The target is an AraC family transcriptional regulator from Escherichia.

Target sequence: MTKTQAKLLIYKANKFMQKLDGIDSFSITLLYDNSSLMRKEFHQTHNIDCLNDRLFLPHPVNINLLISQIVTLSGTAECFRCWLIYEGKVKIVINGNNFTSFAQSIFREQGTYDLTLFFDITRRVIVVCDNEYDIDIYTTTY

Starting nanobody binder, numbered sequentially along the chain: DVQLQASGGGSVQAGGSLRLSCVASQNIPSFIITGWYRQVPGSQRERVALIFDDRPRYAGSVEGRFTISRDNAKNSIYLQMNNLKPEDSAVYYCRAVDNRQYWGQGTQVTVSS

Here is the predicted structure of the unmutated complex.
Amino acid sequence: MTKTQAKLLIYKANKFMQKLDGIDSFSITLLYDNSSLMRKEFHQTHNIDCLNDRLFLPHPVNINLLISQIVTLSGTAECFRCWLIYEGKVKIVINGNNFTSFAQSIFREQGTYDLTLFFDITRRVIVVCDNEYDIDIYTTTY
Amino acid sequence: DVQLQASGGGSVQAGGSLRLSCVASQNIPSFIITGWYRQVPGSQRERVALIFDDRPRYAGSVEGRFTISRDNAKNSIYLQMNNLKPEDSAVYYCRAVDNRQYWGQGTQVTVSS
């Protein structure tokens, strides 16, 4: 990735974050292509017994139910800290005061229910995939 | 943007084998989930196999017959399909997930009796 592409991604990530609700602060950093630090920690700390960690929600989705499931699976509080990877290259660390408003605002700005969040305090990752007829939710510890 | 190109489909007799490939335009390790889905016309797209954080998972109907793998150096994921049955006939789609999801264009698999 070129320096120009990196600056554009950081700019886009910043604009996306500024449209969201329930946030106290965020920080944006580039991931190197060898982001093995993050991946290495996942491999070493994950004990995936994962057939039981998947959930379906059929469309049309009840957004309150979806957010409730994310809260339950992640163990997050209303005051929260999480991070995500934006467009495969940018890590965004987020501190917030209202997770429900935050999640609602992401779904609003994206127009989909896709969401991948890492919760370092509980060491949980939540992956929400918005499919044609249902929503898949995957979770594991790291 | 992330682009996925699926290939390797074709026609085969029952009991035969095929290997599907999916090449990503970005590094495969950037995705928490990569996998394969399939769809028969008039039916919902169903999960066939996926890798979640380096661990493979399979639909019950294909377990023991299909093997998902990936090659990070080639930015590719594969689906080795053995002992194919007519009910495996479908369009097969690859998928990758980070903060969004990305789909390949699909490749047709046809298994004749």
């Amino acid at each position: 990735m070129t320096k120009t592409q990196a600056k554009l991604l950081i700019y886009k990530a910043n604009k996306f974050m500024q449209k969201l609700d329930g946030i106290d602060s965020f920080s944006i950093t580039l991931l190197y292509d060898n982001s093995s630090l993050m991946r290495k920690e996942f491999h070493q700390t994950h004990n995936i017994d994962c057939l039981n960690d998947r959930l379906f929600l059929p469309h049309p989705v009840n957004i309150n139910l979806l957010i409730s499931q994310i809260v339950t699976l992640s163990g997050t509080a209303e005051c929260f800290r999480c991070w995500l990877i934006y467009e495969g290259k940018v890590k965004i660390v987020i501190n917030g005061n209202n997770f429900t408003s935050f999640a609602q605002s992401i779904f609003r700005e994206q127009g989909t229910y896709d969401l991948t969040l890492f919760f370092d305090i509980t060491r949980r990752v939540i992956v929400v995939c918005d499919n044609e007829y249902d929503i898949d939710i995957y979770t594991t510890t790291y | 943007d992330v682009q996925l190109q699926a290939s390797g489909g074709g026609s085969v007799q029952a009991g035969g084998s095929l290997r599907l490939s999916c090449v990503a335009s970005q590094n495969i390790p950037s995705f928490i989930i990569t996998g394969w889905y399939r769809q028969v016309p008039g039916s919902q797209r169903e999960r066939v196999a996926l890798i979640f954080d380096d661990r493979p998972r399979y639909a019950g109907s294909v377990e023991g017959r299909f093997t998902i793998s990936r090659d990070n150096a080639k930015n590719s994921i594969y689906l080795q399909m053995n002992n194919l049955k007519p009910e495996d006939s479908a369009v097969y789609y690859c998928r990758a997930v980070d903060n969004r999801q990305y789909w390949g264009q699909g490749t047709q698999v046809t298994v004749s009796s």

All structures and outcomes here are computed predictions, untested by experiment.

## Candidate 1

Binder Phe31, in CDR1, has no steady contact, while Asp98, in CDR3, hydrogen-bonds to the backbone of target Gly88 and, through its own backbone, to target Thr116. Do Phe31Leu and Asp98Gly make the binder less effective?

Yes, predicted binding weakens. No reliable pose emerges. Glycine may loosen CDR3, though neither swap is tested alone.

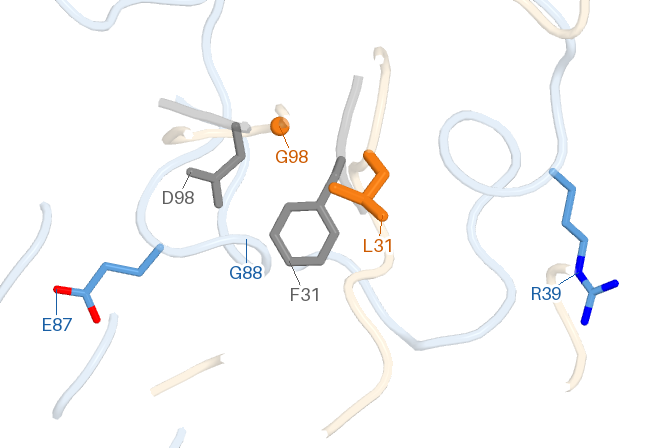
Asp98Gly and Phe31Leu near target Arg39, Glu87 and Gly88, with old side chains gray, new ones orange and target residues blue. Throughout, dashed lines are the polar contacts of just the one model drawn; some don't hold up in repeat predictions, and the text doesn't count them.

## Candidate 2

Phe52, in CDR2, rests against target Tyr138, Thr139 and Thr140. Gln101, in CDR3, hydrogen-bonds to target Asp114 and the Asp130 backbone. How does Phe52Lys with Gln101Tyr stack up against the starting design?

It falls behind in predicted binding, and its placement is uncertain. A charge may suit the packing site poorly, or tyrosine may disrupt glutamine's bonds.

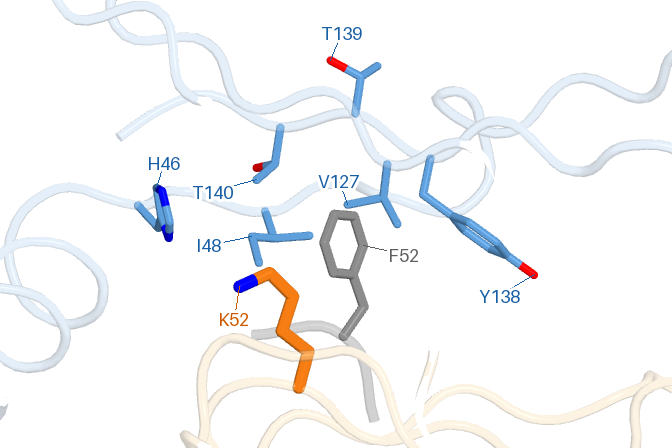
Phe52Lys, overlaid on the earlier pose, near target Tyr138, Thr139 and Thr140.

## Candidate 3

In CDR2, Leu50 grazes target Tyr138, and Arg57 brushes target Ile48, Cys50 and Leu51. CDR3's Asn99 lies against target Tyr86. Should a candidate with Leu50Phe, Arg57Ser and Asn99Met bind worse?

Yes, it is expected to. With no dependable pose, the cause cannot be traced to any one swap.

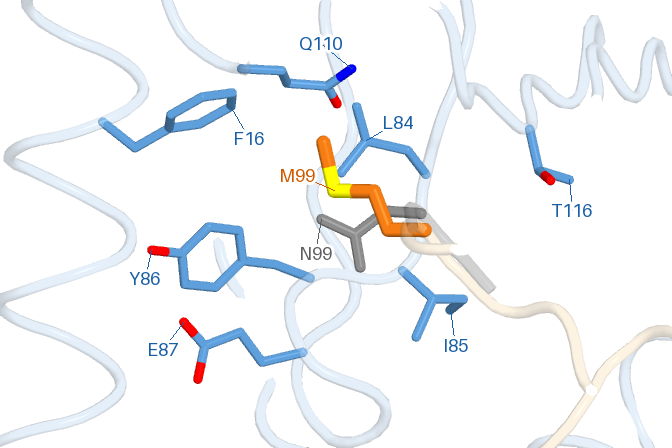
Asn99Met near target Ile85, Tyr86 and Gln110.

## Candidate 4

Ser30, in CDR1, hydrogen-bonds to the backbone of target Gly88. Does the binder bind better with Ser30Glu?

No, it is predicted to bind worse, and its position is unresolved. Glutamate is longer and cannot donate a hydrogen bond as serine does.

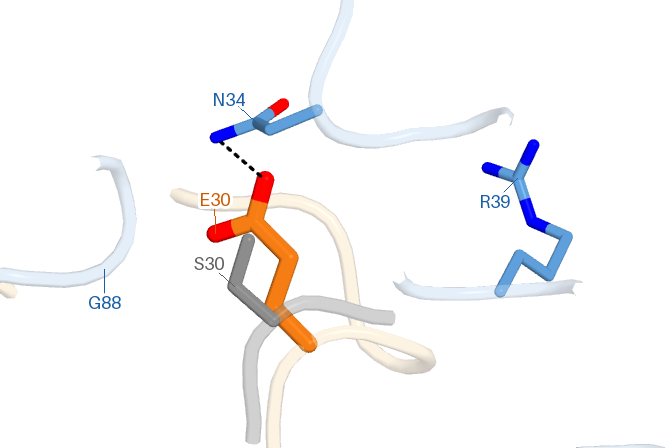
Ser30Glu near target Asn34, Arg39 and Gly88.

## Candidate 5

Alongside Ser30's bond to target Gly88, CDR1 places Asn27 lightly against target Asp33 and Lys89, and Ile32 against target Thr116 and Val127. What happens to binding with Asn27His, Ser30Asn and Ile32Trp?

Computed binding decreases, leaving no trustworthy pose. Tryptophan may be too bulky, although the other swaps could contribute.

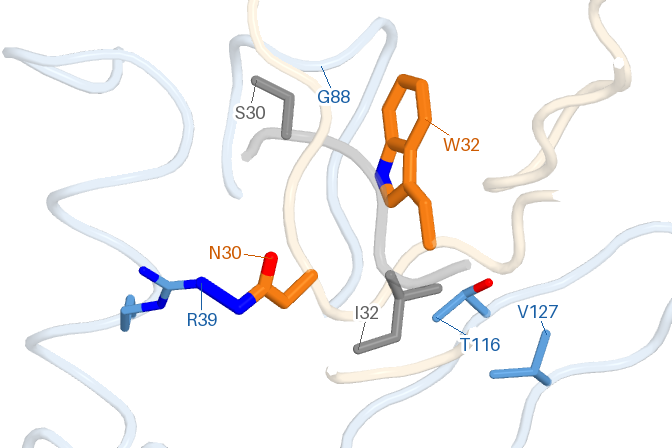
Ile32Trp and Ser30Asn near target Gly88, Thr116 and Val127.

## Candidate 6

Ile32 contacts target Thr116 and Val127, and Leu50 skims target Tyr138. CDR3's Arg95 lies against target Cys129 and hydrogen-bonds to target Asn131. Do Ile32Glu, Leu50Ile and Arg95Asn improve recognition?

No, predicted recognition worsens, and no clear arrangement appears. A charge on a largely nonpolar patch and the loss of arginine's reach are both plausible causes.

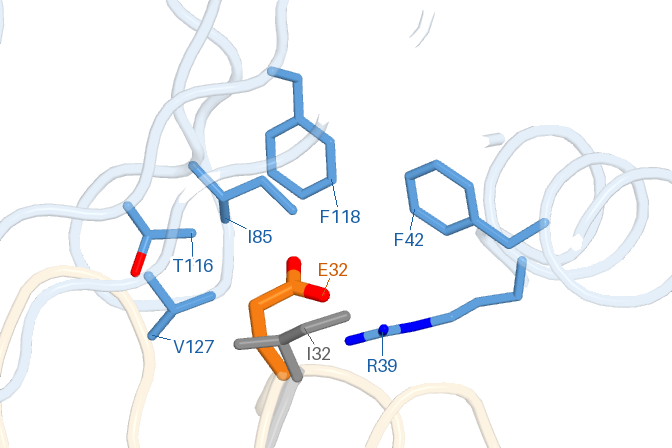
Ile32Glu, overlaid on the earlier pose, near target Thr116, Phe118 and Val127.

## Candidate 7

Phe52 covers the target strand from Tyr138 to Thr140. Does Phe52Leu alone make the binder less effective?

Yes, according to the prediction, which yields no firm pose. Leucine is also hydrophobic, but the starting design may depend on the ring's broader surface.

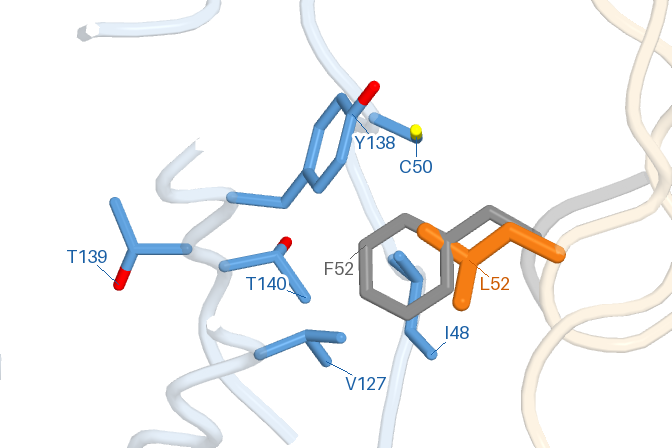
Phe52Leu near target Val127, Tyr138, Thr139 and Thr140.

## Candidate 8

Ser30 reaches the backbone of target Gly88 with a short hydroxyl side chain. How does Ser30Gln compare with the best design so far?

It trails in modelled binding and has no settled placement. Since neutral glutamine fares poorly, as glutamate does, length seems a likelier problem than charge.

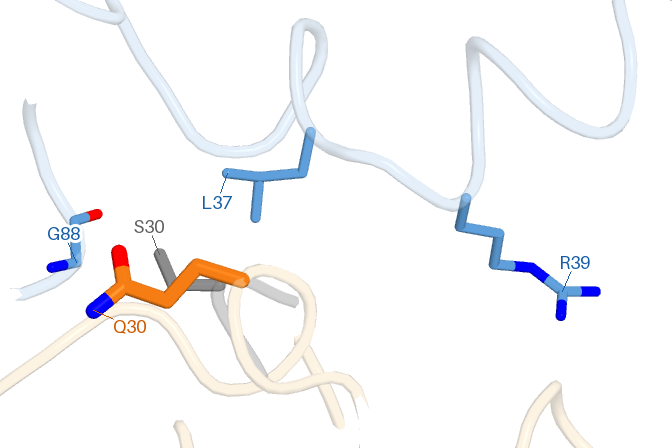
Ser30Gln near target Leu37, Arg39 and Gly88.

## Candidate 9

Asn27 makes only glancing contact with target Asp33 and Lys89. Should the Asn27Leu candidate bind worse?

Yes, it is predicted to, and its pose is uncertain. Such faint contacts do not explain the loss.

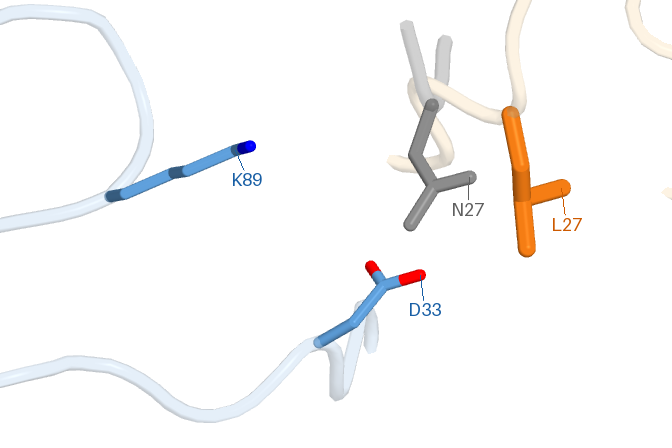
Asn27Leu near target Asp33 and Lys89.

## Candidate 10

In CDR3, Arg100 forms a salt bridge with target Glu87, and Gln101 hydrogen-bonds to target Asp114 and Asp130. Is binding better with Arg100Asn and Gln101Tyr?

No, it is predicted to be worse, without a credible pose. Asparagine cannot form the salt bridge, and tyrosine may fit glutamine's site badly.

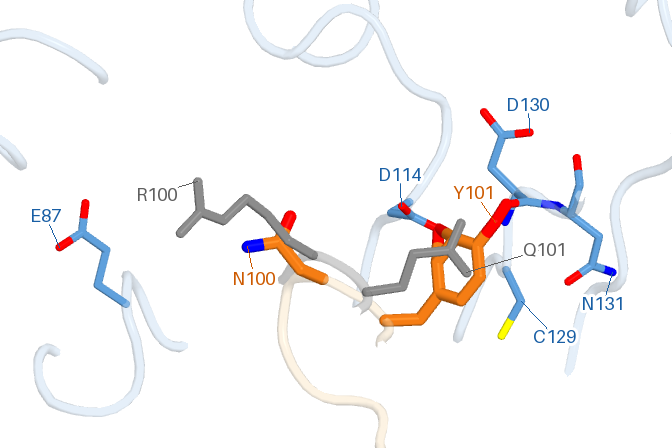
Gln101Tyr and Arg100Asn near target Glu87, Asp114 and Asp130.

## Candidate 11

Asp53, in CDR2, sits against target His46. What happens to binding with Asp53Leu?

Predicted binding increases, making this the best design so far. Leu53 nestles against target Met38, Phe42 and Thr140, and binder Phe52 gains contact with target Val125. Leucine probably enters a hydrophobic patch where burying aspartate's charge would be costly.

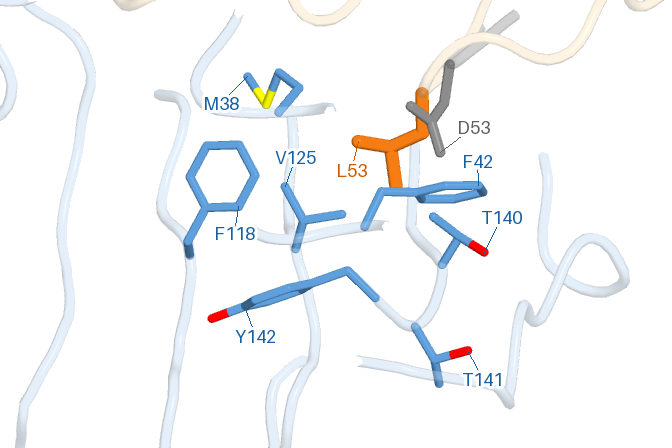
Asp53Leu near target Met38, Phe42, Val125 and Thr140.

## Candidate 12

Ile33, in CDR1, touches target Val127 and Tyr138, while Asp98 hydrogen-bonds to target Gly88 and Thr116. Do Ile33Leu and Asp98Arg improve recognition?

Yes, predicted recognition improves, and both swaps carry forward. Leu33 retains target Tyr138, which binder Leu50 now also presses against. Arg98 leans on target Gly88 and keeps the backbone bond to Thr116. Binder Ser30 loses target Gly88 and binder Ile32 loses target Val127, so those contacts appear dispensable here. Removing a negative charge near target Glu87 may help, but neither swap is isolated.

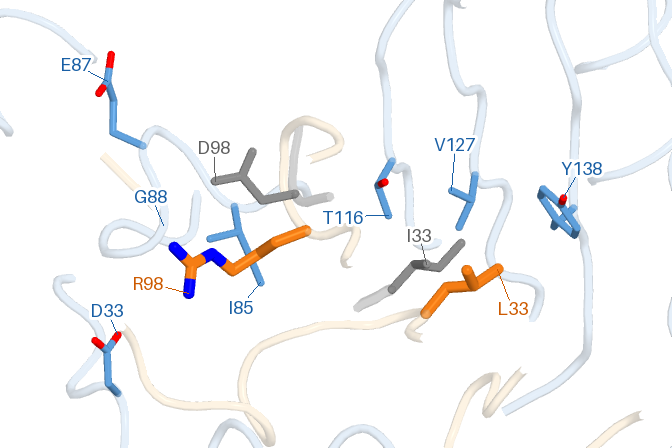
Asp98Arg and Ile33Leu near target Glu87, Gly88, Thr116 and Tyr138.

## Candidate 13

Ile32 now rests on target Thr116 and Phe118, CDR2's Arg55 hydrogen-bonds to target Thr140, and Asn99 skims the target around Ile85 and Asp114. Do Ile32Val, Arg55Lys and Asn99Gln make the binder less effective?

No, it is predicted to be about equally effective, so the swaps are not kept. Val32 adds target Val127 and Gln99 hydrogen-bonds to target Gln110, but Lys55 only brushes the target. Gains and losses may cancel.

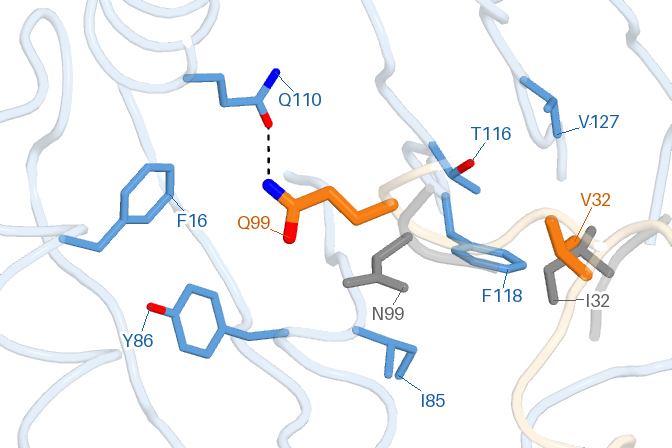
Ile32Val and Asn99Gln near target Gln110, Thr116, Phe118 and Val127.

## Candidate 14

Pro29, in CDR1, has no lasting contact, and Asn99 touches the target only lightly. How does Pro29Ser with Asn99Gln stack up against the best design so far?

It is roughly level in predicted binding and is set aside. Ser29 grazes target Ser35 and Arg39, and Gln99 stays loosely placed, so both probably add little, although binder Arg95 regains its bond to target Asn131.

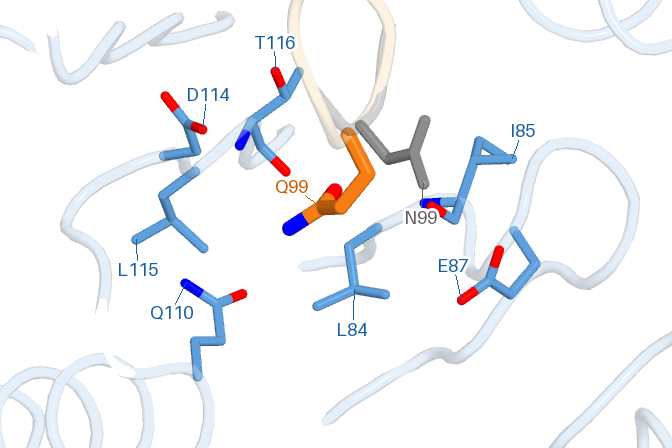
Asn99Gln near target Ile85, Gln110 and Thr116.

## Candidate 15

Leu53 sits among target Phe42, Val125, Thr140 and Tyr142. Should Leu53Gly bind worse?

Yes, weaker binding is expected, so leucine stays. Gly53 merely brushes target Ile48, and added contacts from binder Ile32 and Arg100 do not compensate. This suggests that leucine's benefit comes from filling the patch, beyond removing aspartate's charge.

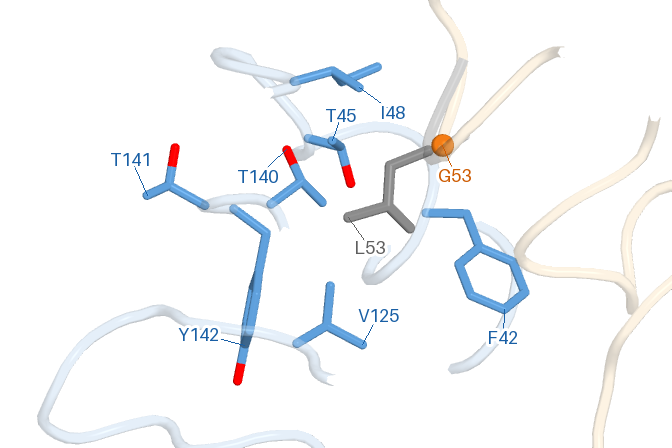
Leu53Gly near target Phe42, Val125, Thr140 and Tyr142.

## Candidate 16

Ile32 contacts target Thr116 and Phe118, Arg57 lies against target Leu51, and Asn99 remains loosely engaged. Is binding better with Ile32Val, Arg57Asn and Asn99Gln?

Yes, it is predicted to be better, and all three are kept. Val32 holds the same partners, Asn57 shifts to target Cys50, and Gln99 hydrogen-bonds to target Gln110. Candidate 13 shares the swaps at 32 and 99, so the difference probably lies in gaining Asn57, retaining Arg55, or both.

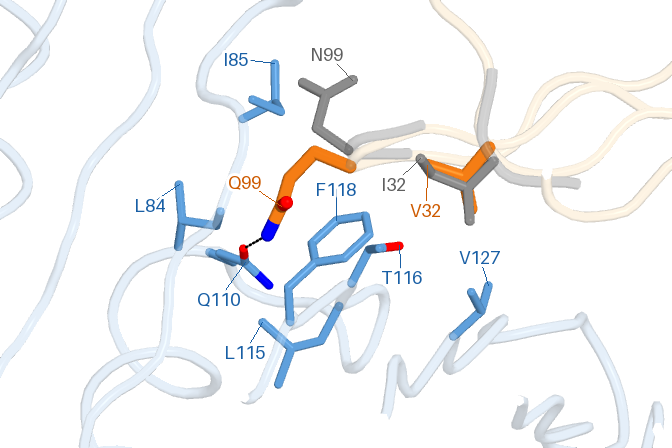
Ile32Val and Asn99Gln near target Gln110, Thr116 and Phe118.

## Candidate 17

Phe52 spans target Val125, Val127 and Tyr138 to Thr140. Arg55 hydrogen-bonds to the backbones of target Thr45 and Thr141, while Arg100 only grazes target Asp114. What happens to binding with Phe52Leu, Arg55Lys and Arg100Gly?

Modelled binding increases, and these swaps are kept. Leu52 holds target Tyr138 to Thr140, Lys55 bonds to both the backbone and side chain of target Thr141, and Gly100 remains peripheral. Binder Arg95 bonds to target Asn131, while binder Gln99 loses target Gln110. No swap can be credited alone. Phe52Leu, unfavorable in the starting design, may be tolerated now that Leu53 anchors the loop.

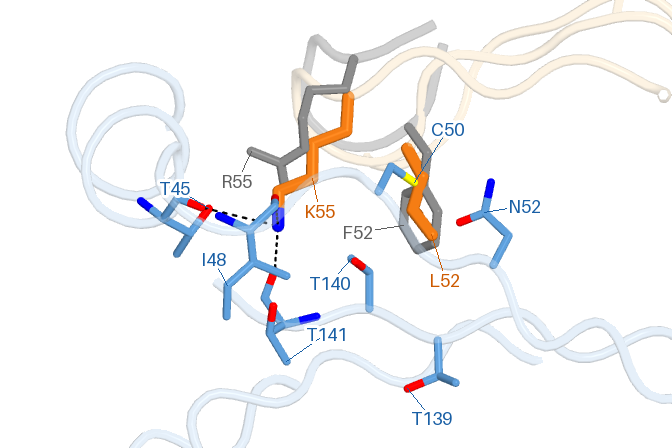
Arg55Lys and Phe52Leu near target Thr45, Thr139, Thr140 and Thr141.

## What the target favors

Candidate 17 is the best overall, with a confidently modelled interface and far better predicted binding than the start. It carries Ile32Val, Ile33Leu, Phe52Leu, Asp53Leu, Arg55Lys, Arg57Asn, Asp98Arg, Asn99Gln and Arg100Gly.

Final sequence: DVQLQASGGGSVQAGGSLRLSCVASQNIPSFVLTGWYRQVPGSQRERVALILLDKPNYAGSVEGRFTISRDNAKNSIYLQMNNLKPEDSAVYYCRAVRQGQYWGQGTQVTVSS

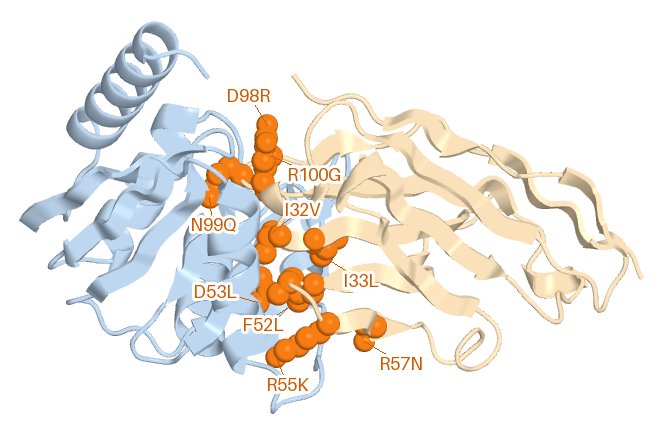
The final complex, with the target pale blue, the binder pale orange and side chains that differ from the start shown as orange spheres.

The predictions favor hydrophobic side chains across the target's strands and neighboring helix. The clearest case is binder Leu53, against target Phe42, Val125, Thr140 and Tyr142. Binder Leu33, Leu50 and Leu52 gather around target Tyr138, while a compact branched residue at 32 covers target Thr116, Phe118 and Val127.

Polar groups complete the modelled interface. Binder Arg95 pairs with target Asp136 and bonds to Asn131 and Tyr138. Binder Gln101 bonds to target Asp114, Asp130 and Asn131, binder Lys55 to target Thr141, and binder Arg98 and Gln99 to target Thr116.

The predictions disfavor aspartate or glycine at binder position 53 and, in the starting design, longer side chains at 30 or leucine at 27 or 52. Tryptophan or glutamate at 32, lysine at 52, asparagine at 95, glycine at 98 and tyrosine at 101 also look risky, though each appears only alongside other swaps.